Side-chain swaps in a nanobody against a RelE/ParE family toxin

The target, a RelE/ParE family toxin of a type II toxin-antitoxin system: MEVFRMTIKDDIKAINKDIFEAKNWEQMVQRTKYWVVKLKNIYPDYNFKTYFKPLRDRNIIFIDYKVKGVY

The starting nanobody: EVQLVESGGGLVQAGESLRLSCAASGSTDDIKQWGWYRQPPGKQREGVAAIRFPGTTRYAESVKGRFAISKANAKNTVYLQMNSLRPEDTAVYYCKVEAARANYWGQGTQVTVSS

The predicted pose of the binder on its target:
């Protein structure tokens, strides 16, 4: 039996790589907005935060997560 | 709730191609992975291909280079292009959708490869 499993940690890593690879700031913002909406649908028991980080050569955005206080 | 409808199965000869389709309807916003599985006669169901965002694909070793999974996001439809079919590919093919709180299976479509 083949099982194609991934965790939220795996998904977040892949998503942040996609955001990081944006060609410019406008694309980075658009990708981030898209993924936050998608992540909230896929993982309703989690909260997602976006972080802005200035680097030497450009600014970046990344997403992190925390489990909601369920109940 | 997700409803899945597979189509495209049939009887073909070895070396020919088929394209399977799986249309998803209902609450599709929480789907995270689409997959194709198959059950050969007298054997357990096995994974064939899967696609996940941002478009990552995975394949069983036995089908690499011959089968291709793709997804039409606007149609909520996933495809399995099956090329260079062999008698060993004969099976009932199932679409699977993994969503936030449940997995969903299609009813299956028969693929029979003769000669």
């Amino acid at each position: 039996m083949e099982v194609f499993r991934m965790t939220i940690k795996d998904d977040i890593k892949a998503i942040n790589k996609d955001i990081f690879e944006a060609k410019n700031w406008e694309q980075m913002v658009q990708r981030t907005k898209y993924w936050v909406v998608k992540l909230k649908n896929i993982y309703p028991d989690y909260n997602f935060k976006t972080y802005f980080k200035p680097l030497r050569d450009r600014n970046i955005i990344f997403i992190d997560y925390k489990v909601k206080g369920v109940y | 709730e997700v409803q899945l409808v597979e189509s495209g199965g049939g009887l073909v000869q070895a070396g020919e191609s088929l394209r399977l389709s799986c249309a998803a309807s209902g609450s599709t916003d929480d789907i995270k992975q689409w997959g194709w599985y198959r059950q050969p006669p007298g054997k357990q169901r096995e994974g064939v291909a899967a696609i996940r965002f941002p478009g990552t694909t995975r394949y069983a070793e036995s089908v690499k280079g011959r089968f291709a999974i793709s997804k039409a996001n606007a149609k909520n439809t996933v495809y399995l292009q099956m090329n260079s079919l062999r008698p060993e590919d004969t099976a009932v093919y199932y679409c699977k959708v993994e969503a936030a709180r449940a997995n969903y299976w299609g009813q299956g479509t028969q693929v029979t490869v003769s000669s």

The site combines the target's N-terminal loop, including Phe4 and Met6, with a helical surface bearing Asp11, Ile15, Trp35, Lys38 and Ile42, and the loop at Tyr43 and Pro44. The binder approaches it with its three variable loops, CDR1, CDR2 and CDR3. Residues are numbered sequentially along each chain, not by an antibody scheme. None of these binders has been made or assayed; all structures and binding effects are predictions.

1. Q: What does Arg52→Lys do in the binder's CDR2? A: It is predicted to diminish binding, and the starting design stays. Arg52 lies against the target's Met6 and forms a salt bridge with its Asp11, whereas the variant has no reliable pose. Lysine keeps the positive charge, so arginine's reach and flat, hydrogen-bonding tip probably matter too.

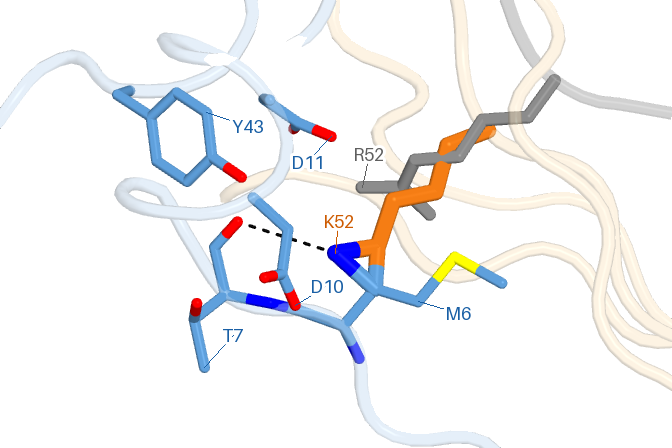
Arg52→Lys near target Met6, Asp11 and Tyr43, with the old side chain gray, the new one orange and target residues blue. Here and below, any dashes link polar atoms that lie close in one sampled model; the text follows the consensus of the predictions, so the two can differ.

2. Q: How does Gln33→Met + Phe53→Lys fare, across CDR1 and CDR2? A: This variant is expected to be a weaker binder and is dropped. Originally, Gln33 hydrogen-bonds to the backbone of target Phe4, and Phe53 nestles among target Asp11, Ile15, Trp35 and Ile42. The variant cannot be placed with confidence. Losing a polar amide or putting a charge in a greasy patch could each be responsible.

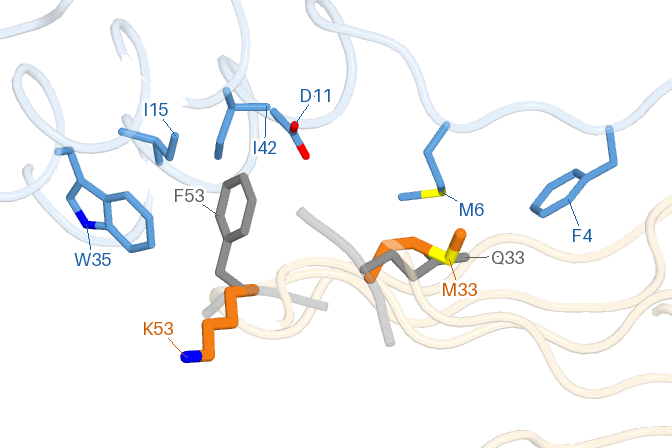
Gln33→Met + Phe53→Lys with target Phe4, Met6, Ile15 and Trp35.

3. Q: What about Phe53→Asn + Glu98→Tyr? A: The pair is predicted to destabilize the complex, so the starting design remains. No dependable pose emerges. Glu98, in CDR3, has no lasting target contact to lose, and small, polar asparagine seems ill suited to the patch Phe53 covers, but the two effects cannot be separated.

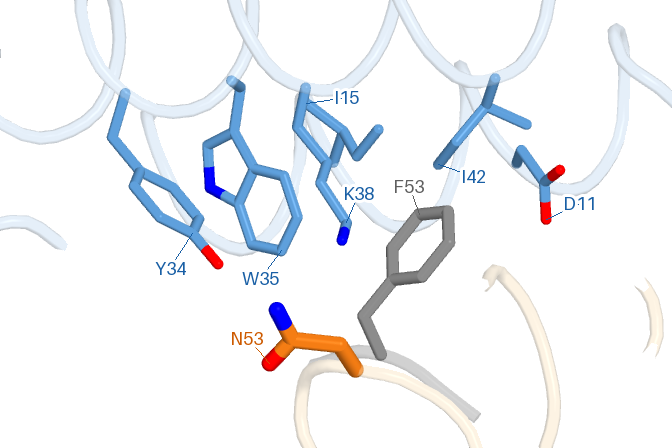
Phe53→Asn laid onto the earlier design's pose, with target Ile15, Trp35 and Ile42.

4. Q: And Asp29→Gly + Phe53→His? A: These swaps are predicted to diminish binding and are set aside, with the pose again uncertain. Asp29, in CDR1, only grazes the target's Lys38 and Asn41. Histidine keeps a ring at position 53, though a smaller, more polar one, and glycine may loosen CDR1. Either could contribute.

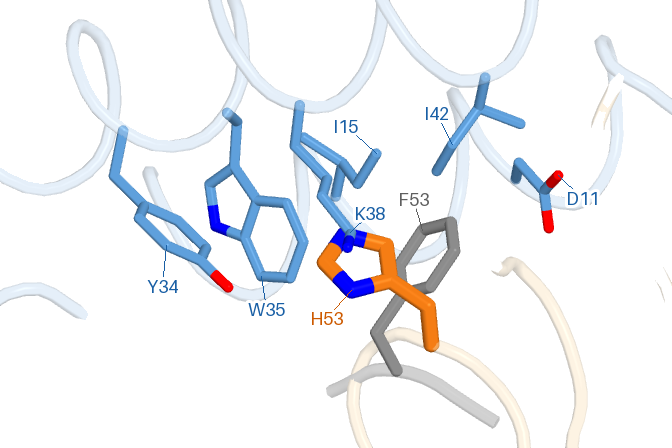
Phe53→His overlaid on the earlier design's pose, with target Ile15, Trp35 and Ile42.

5. Q: What happens with Asp29→Leu + Phe53→Leu? A: The variant is expected to be a stronger binder and becomes the best design so far. Leu29 makes a backbone hydrogen bond with target Lys38. Leu53 meets target Trp35 and Lys38, fewer partners than phenylalanine has, while the binder's Pro54 gains target Ala14. Keeping position 53 hydrophobic may help preserve the pose, but neither swap can be credited alone.

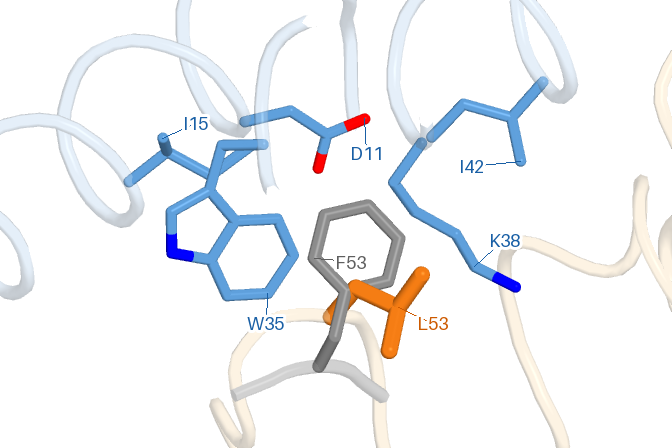
Phe53→Leu with target Ile15, Trp35, Lys38 and Ile42.

6. Q: What is the effect of Tyr59→Glu in CDR2? A: Predicted binding is essentially unchanged, and the swap is not kept. Tyr59 merely brushes target Phe4, and glutamate makes no consistent contact, suggesting that this position is peripheral.

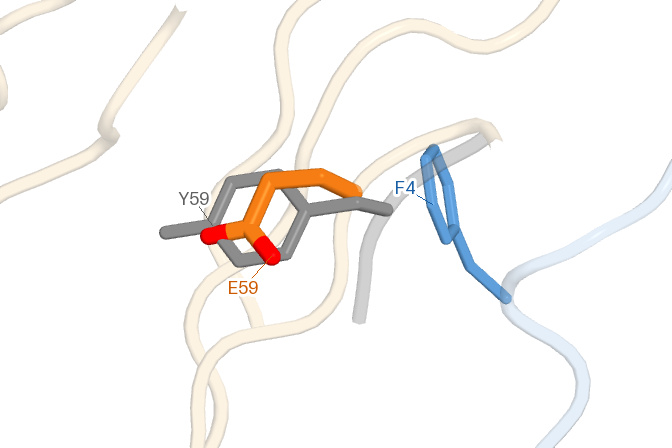
Tyr59→Glu with target Phe4.

7. Q: What does Arg58→Glu do, one position earlier? A: It is predicted to stabilize the complex and is carried forward. Arg58 rests on target Phe4; Glu58 keeps that contact, adds Met6 and hydrogen-bonds to the backbone of Arg5. A carboxylate can accept bonds from backbone NH groups, which arginine cannot, and this may anchor the target's N-terminal loop.

Elsewhere, binder Arg52 gains a bond to the backbone of target Met6, and binder Lys32 and Arg45 reach target Tyr43 and Met1, respectively. The binder's Leu29 and Gln33 lose their hydrogen bonds, and its Pro54 leaves target Trp35.

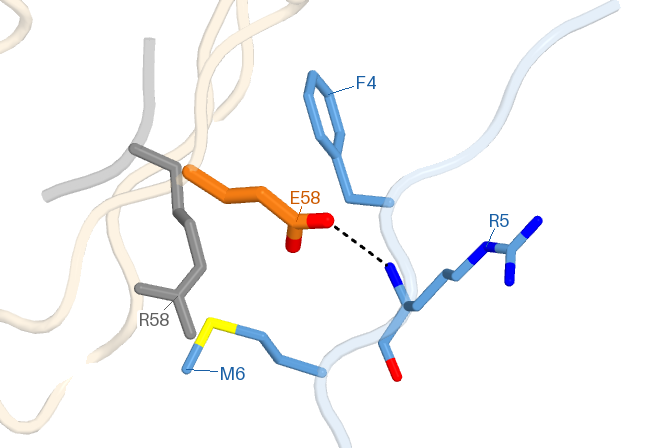
Arg58→Glu with target Phe4, Arg5 and Met6.

8. Q: How does Arg52→Ile compare with the best design so far? A: It is expected to be a much weaker binder and is discarded. Arg52 now pairs with target Asp11 and hydrogen-bonds to Tyr43 and the Met6 backbone. Isoleucine's side chain can do none of this, which likely explains why no convincing pose forms.

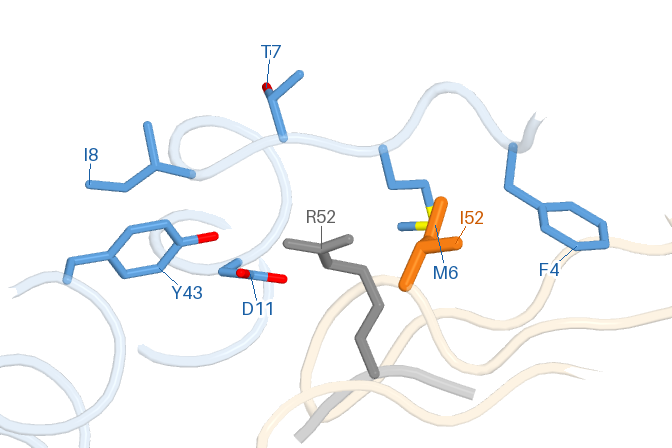
Arg52→Ile laid onto the earlier design's pose, with target Met6, Asp11 and Tyr43.

9. Q: What comes of Asp30→Tyr + Ala100→Val, in CDR1 and CDR3? A: Together they are predicted to destabilize the complex severely, and neither is kept. Asp30 touches target Asn41, and Ala100 sits against target Ile42 and Pro44. The variant has no trustworthy pose. Both swaps add bulk, so crowding at either position is plausible.

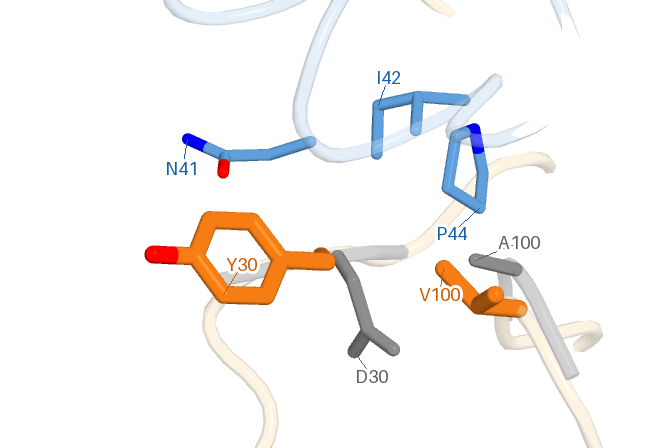
Asp30→Tyr + Ala100→Val with target Asn41, Ile42 and Pro44.

10. Q: And Ala100→Arg by itself? A: This swap is predicted to diminish binding sharply, so alanine stays. Its methyl group suits the nonpolar surface of target Ile42 and Pro44. With arginine the pose is unresolved, perhaps because a long, charged side chain finds no room there.

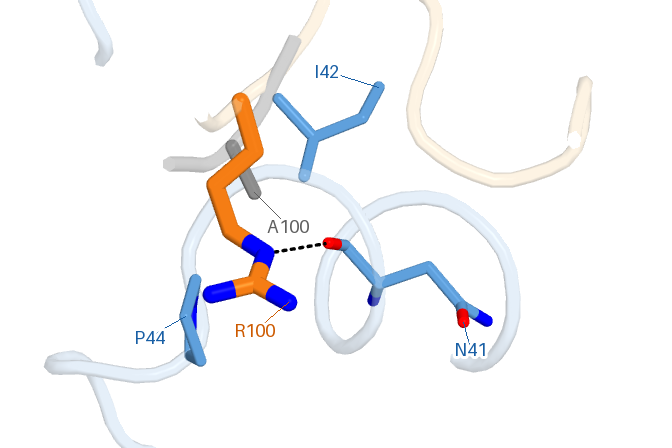
Ala100→Arg with target Asn41, Ile42 and Pro44.

11. Q: What does Thr56→Val change in CDR2? A: The variant is expected to be a weaker binder and is passed over. Thr56 leans on target Met6, while Val56 only skims Ala14. The binder's Leu29 regains its bond to target Lys38 and its Pro54 trades Asp11 for Trp35, but binder Lys32 and framework Tyr37 lose target Tyr43 and Phe4. Since the two side chains are similar in shape, threonine's hydroxyl may help position the loop.

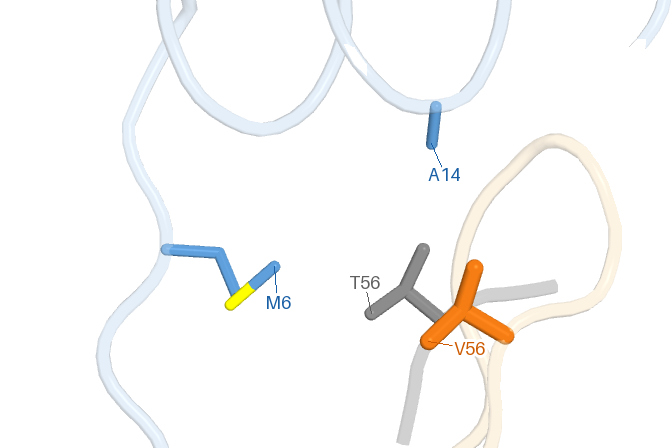
Thr56→Val with target Met6 and Ala14.

12. Q: How does Pro54→Trp fare in the same loop? A: It is predicted to destabilize the complex greatly and is rejected. Pro54 fits against target Asp11 and Ile15, and the variant has no well-defined pose. Tryptophan may be too large, or CDR2 may need proline's rigidity.

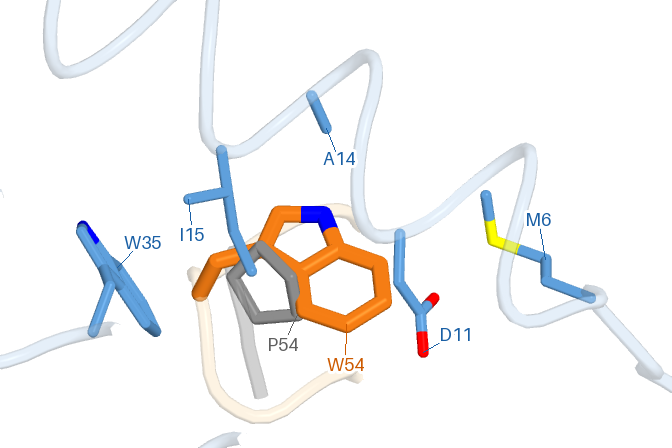
Pro54→Trp with target Asp11, Ala14, Ile15 and Trp35.

13. Q: What follows from Gln33→Glu in CDR1? A: A much weaker binder is expected, so glutamine stays. Both residues make only glancing contact with target Phe4, which does not explain the result. Elsewhere, binder Glu58 loses its bond to the target's Arg5 backbone and Tyr37 loses target Phe4, although binder Arg101 gains a salt bridge with target Asp45. The added charge may unsettle the grip on the N-terminal loop.

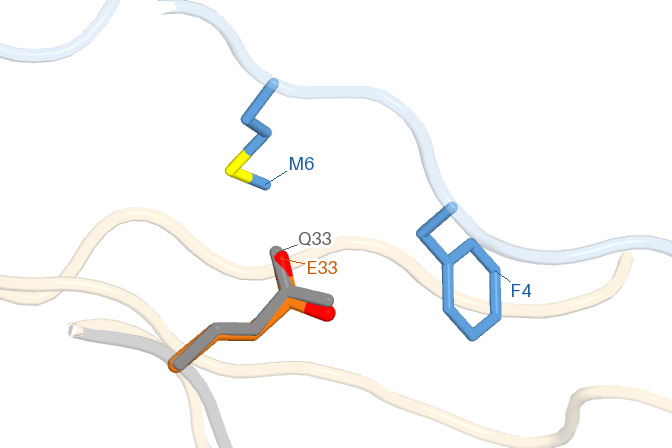
Gln33→Glu with target Phe4 and Met6.

14. Q: What about Arg52→Val? A: It is predicted to diminish binding heavily and is not adopted. The salt bridge to target Asp11 and the bonds to Met6 and Tyr43 give way to an uncertain pose. Taken with lysine and isoleucine, this suggests that the position needs arginine's charge and hydrogen-bonding geometry together.

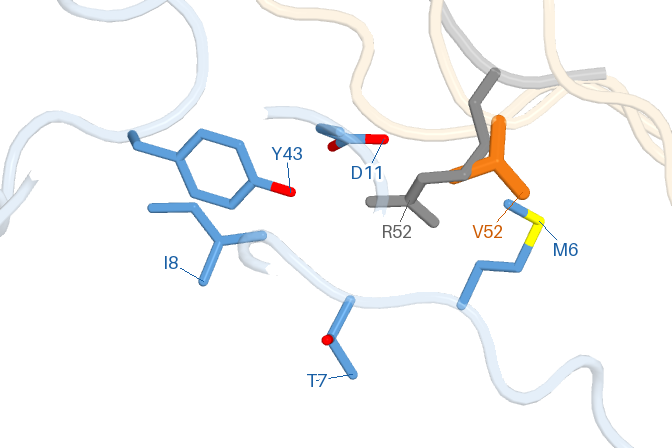
Arg52→Val overlaid on the earlier design's pose, with target Met6, Asp11 and Tyr43.

15. Q: What does Ala100→Trp do in CDR3? A: The swap is predicted to destabilize the complex drastically, and alanine is retained. No reliable pose replaces its contact with target Ile42 and Pro44. Tryptophan is uncharged yet fares like arginine, pointing to size as the shared problem.

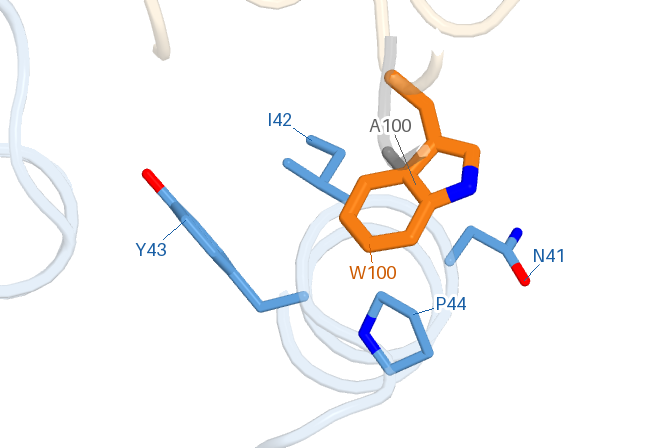
Ala100→Trp with target Ile42, Tyr43 and Pro44.

16. Q: How does Lys32→Arg turn out in CDR1? A: It is predicted to diminish binding, and lysine stays. Arg32 keeps lysine's contacts with target Ile42 and Tyr43 and adds a hydrogen bond to the Ile42 backbone. However, binder Arg52 loses its bond to target Met6 and its packing against Asp11, and Tyr37 loses target Phe4. The local gain seems to cost more elsewhere.

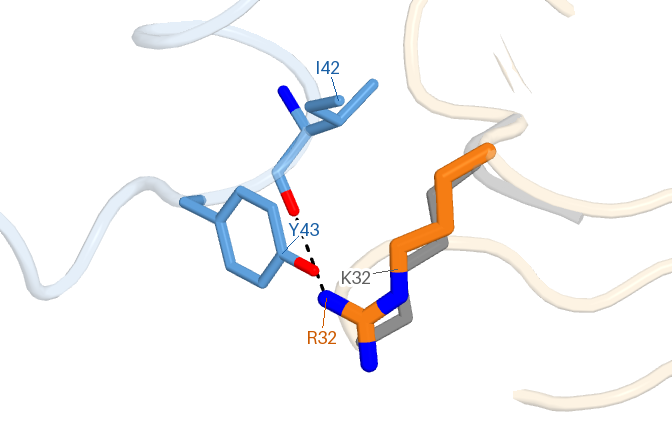
Lys32→Arg with target Ile42 and Tyr43.

17. Q: What is the result of Asp30→Glu + Ile31→Val? A: This variant is expected to be a far weaker binder and is dropped. Glu30 keeps target Asn41 and adds a salt bridge with Lys38, while Val31, like isoleucine, scarcely reaches target Ile42. Binder Leu53 gains contacts, but framework Tyr37 and Arg45 lose target Phe4 and Met1. These shifts do not clearly explain so large a drop or single out either swap.

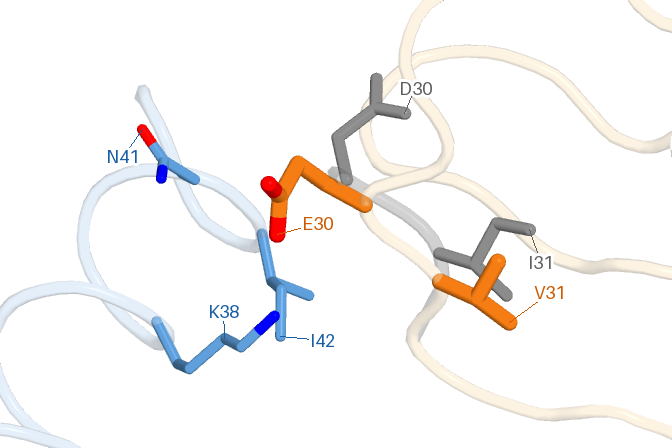
Asp30→Glu + Ile31→Val with target Lys38, Asn41 and Ile42.

18. Q: What happens with Leu53→Phe, a return to the starting residue? A: It is predicted to boost binding greatly, giving a new best design so far. Leu53 touches target Trp35, Lys38 and Ile42, whereas Phe53 spans Asp11, Ile15, Trp35, Leu39, Ile42 and Tyr43. Binder Pro54 also regains target Trp35, though Arg52 packs less against Asp11. The broad ring apparently fills this mostly hydrophobic pocket better. That hints that the gain in variant 5 came from position 29, although its swap is never made alone.

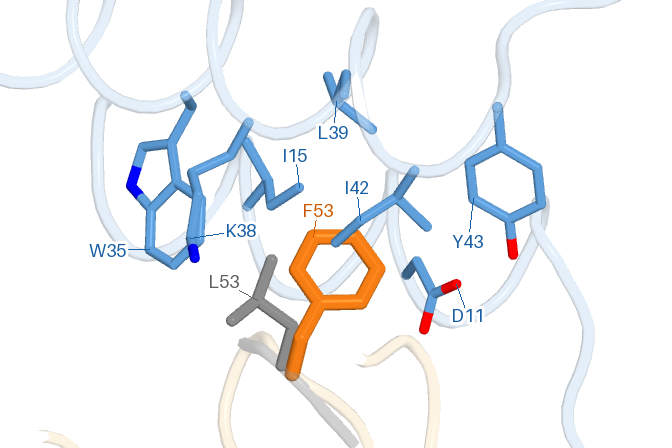
Leu53→Phe with target Ile15, Trp35, Leu39, Ile42 and Tyr43.

19. Q: And Phe53→Val? A: The swap is predicted to destabilize the complex, so phenylalanine stays. Valine reaches only target Trp35 and Ile42, and binder Asp30 loses its salt bridge with target Lys38 and its contact with Asn41. Like leucine, valine supports a pose but probably leaves the pocket underfilled.

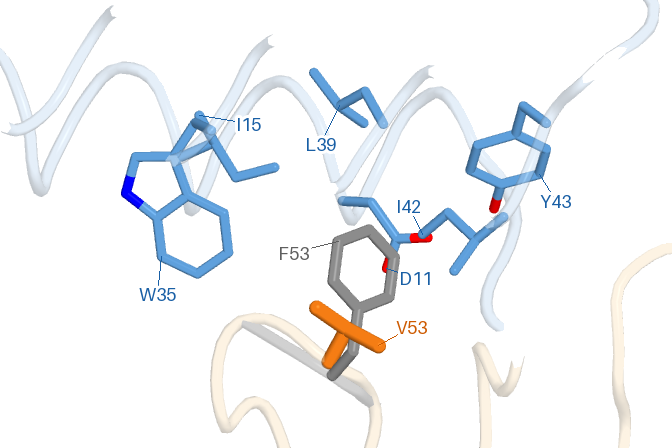
Phe53→Val with target Ile15, Trp35, Leu39 and Ile42.

The best design overall is variant 18, which differs from the start by Asp29→Leu + Arg58→Glu. It has a confidently modelled interface and is expected to be a much stronger binder than the starting nanobody.

Its sequence: EVQLVESGGGLVQAGESLRLSCAASGSTLDIKQWGWYRQPPGKQREGVAAIRFPGTTEYAESVKGRFAISKANAKNTVYLQMNSLRPEDTAVYYCKVEAARANYWGQGTQVTVSS

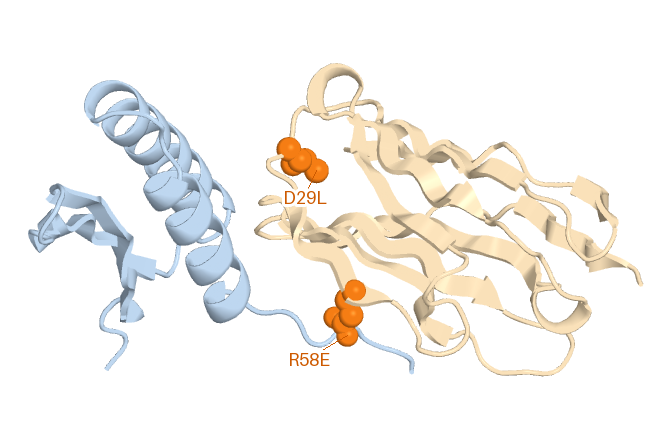
The whole final complex, with the target pale blue, the binder pale orange and side chains that differ from the start as orange spheres.

What does this target want from a binder? The predictions favor an interface built around CDR2: phenylalanine at 53 for the pocket lined by target Ile15, Trp35, Leu39 and Ile42; arginine at 52 to engage target Asp11, Met6 and Tyr43; and glutamate at 58 to hydrogen-bond with the backbone of target Arg5 and Met6. The binder's compact Pro54 and polar Thr56 support these, while its Ala50 and Tyr37 rest on target Phe4.

Around that core, they favor a small residue at 100 against target Ile42 and Pro44, lysine at 32, neutral glutamine at 33 and aspartate at 30 beside target Lys38. Leu29 is retained, though its own contribution is unproven. They argue against replacing Arg52, shrinking Phe53, adding bulk at 54 or 100 and, less certainly, placing polar residues at 53. Even a conservative swap that adds a contact can lower predicted binding when the rest of the interface shifts.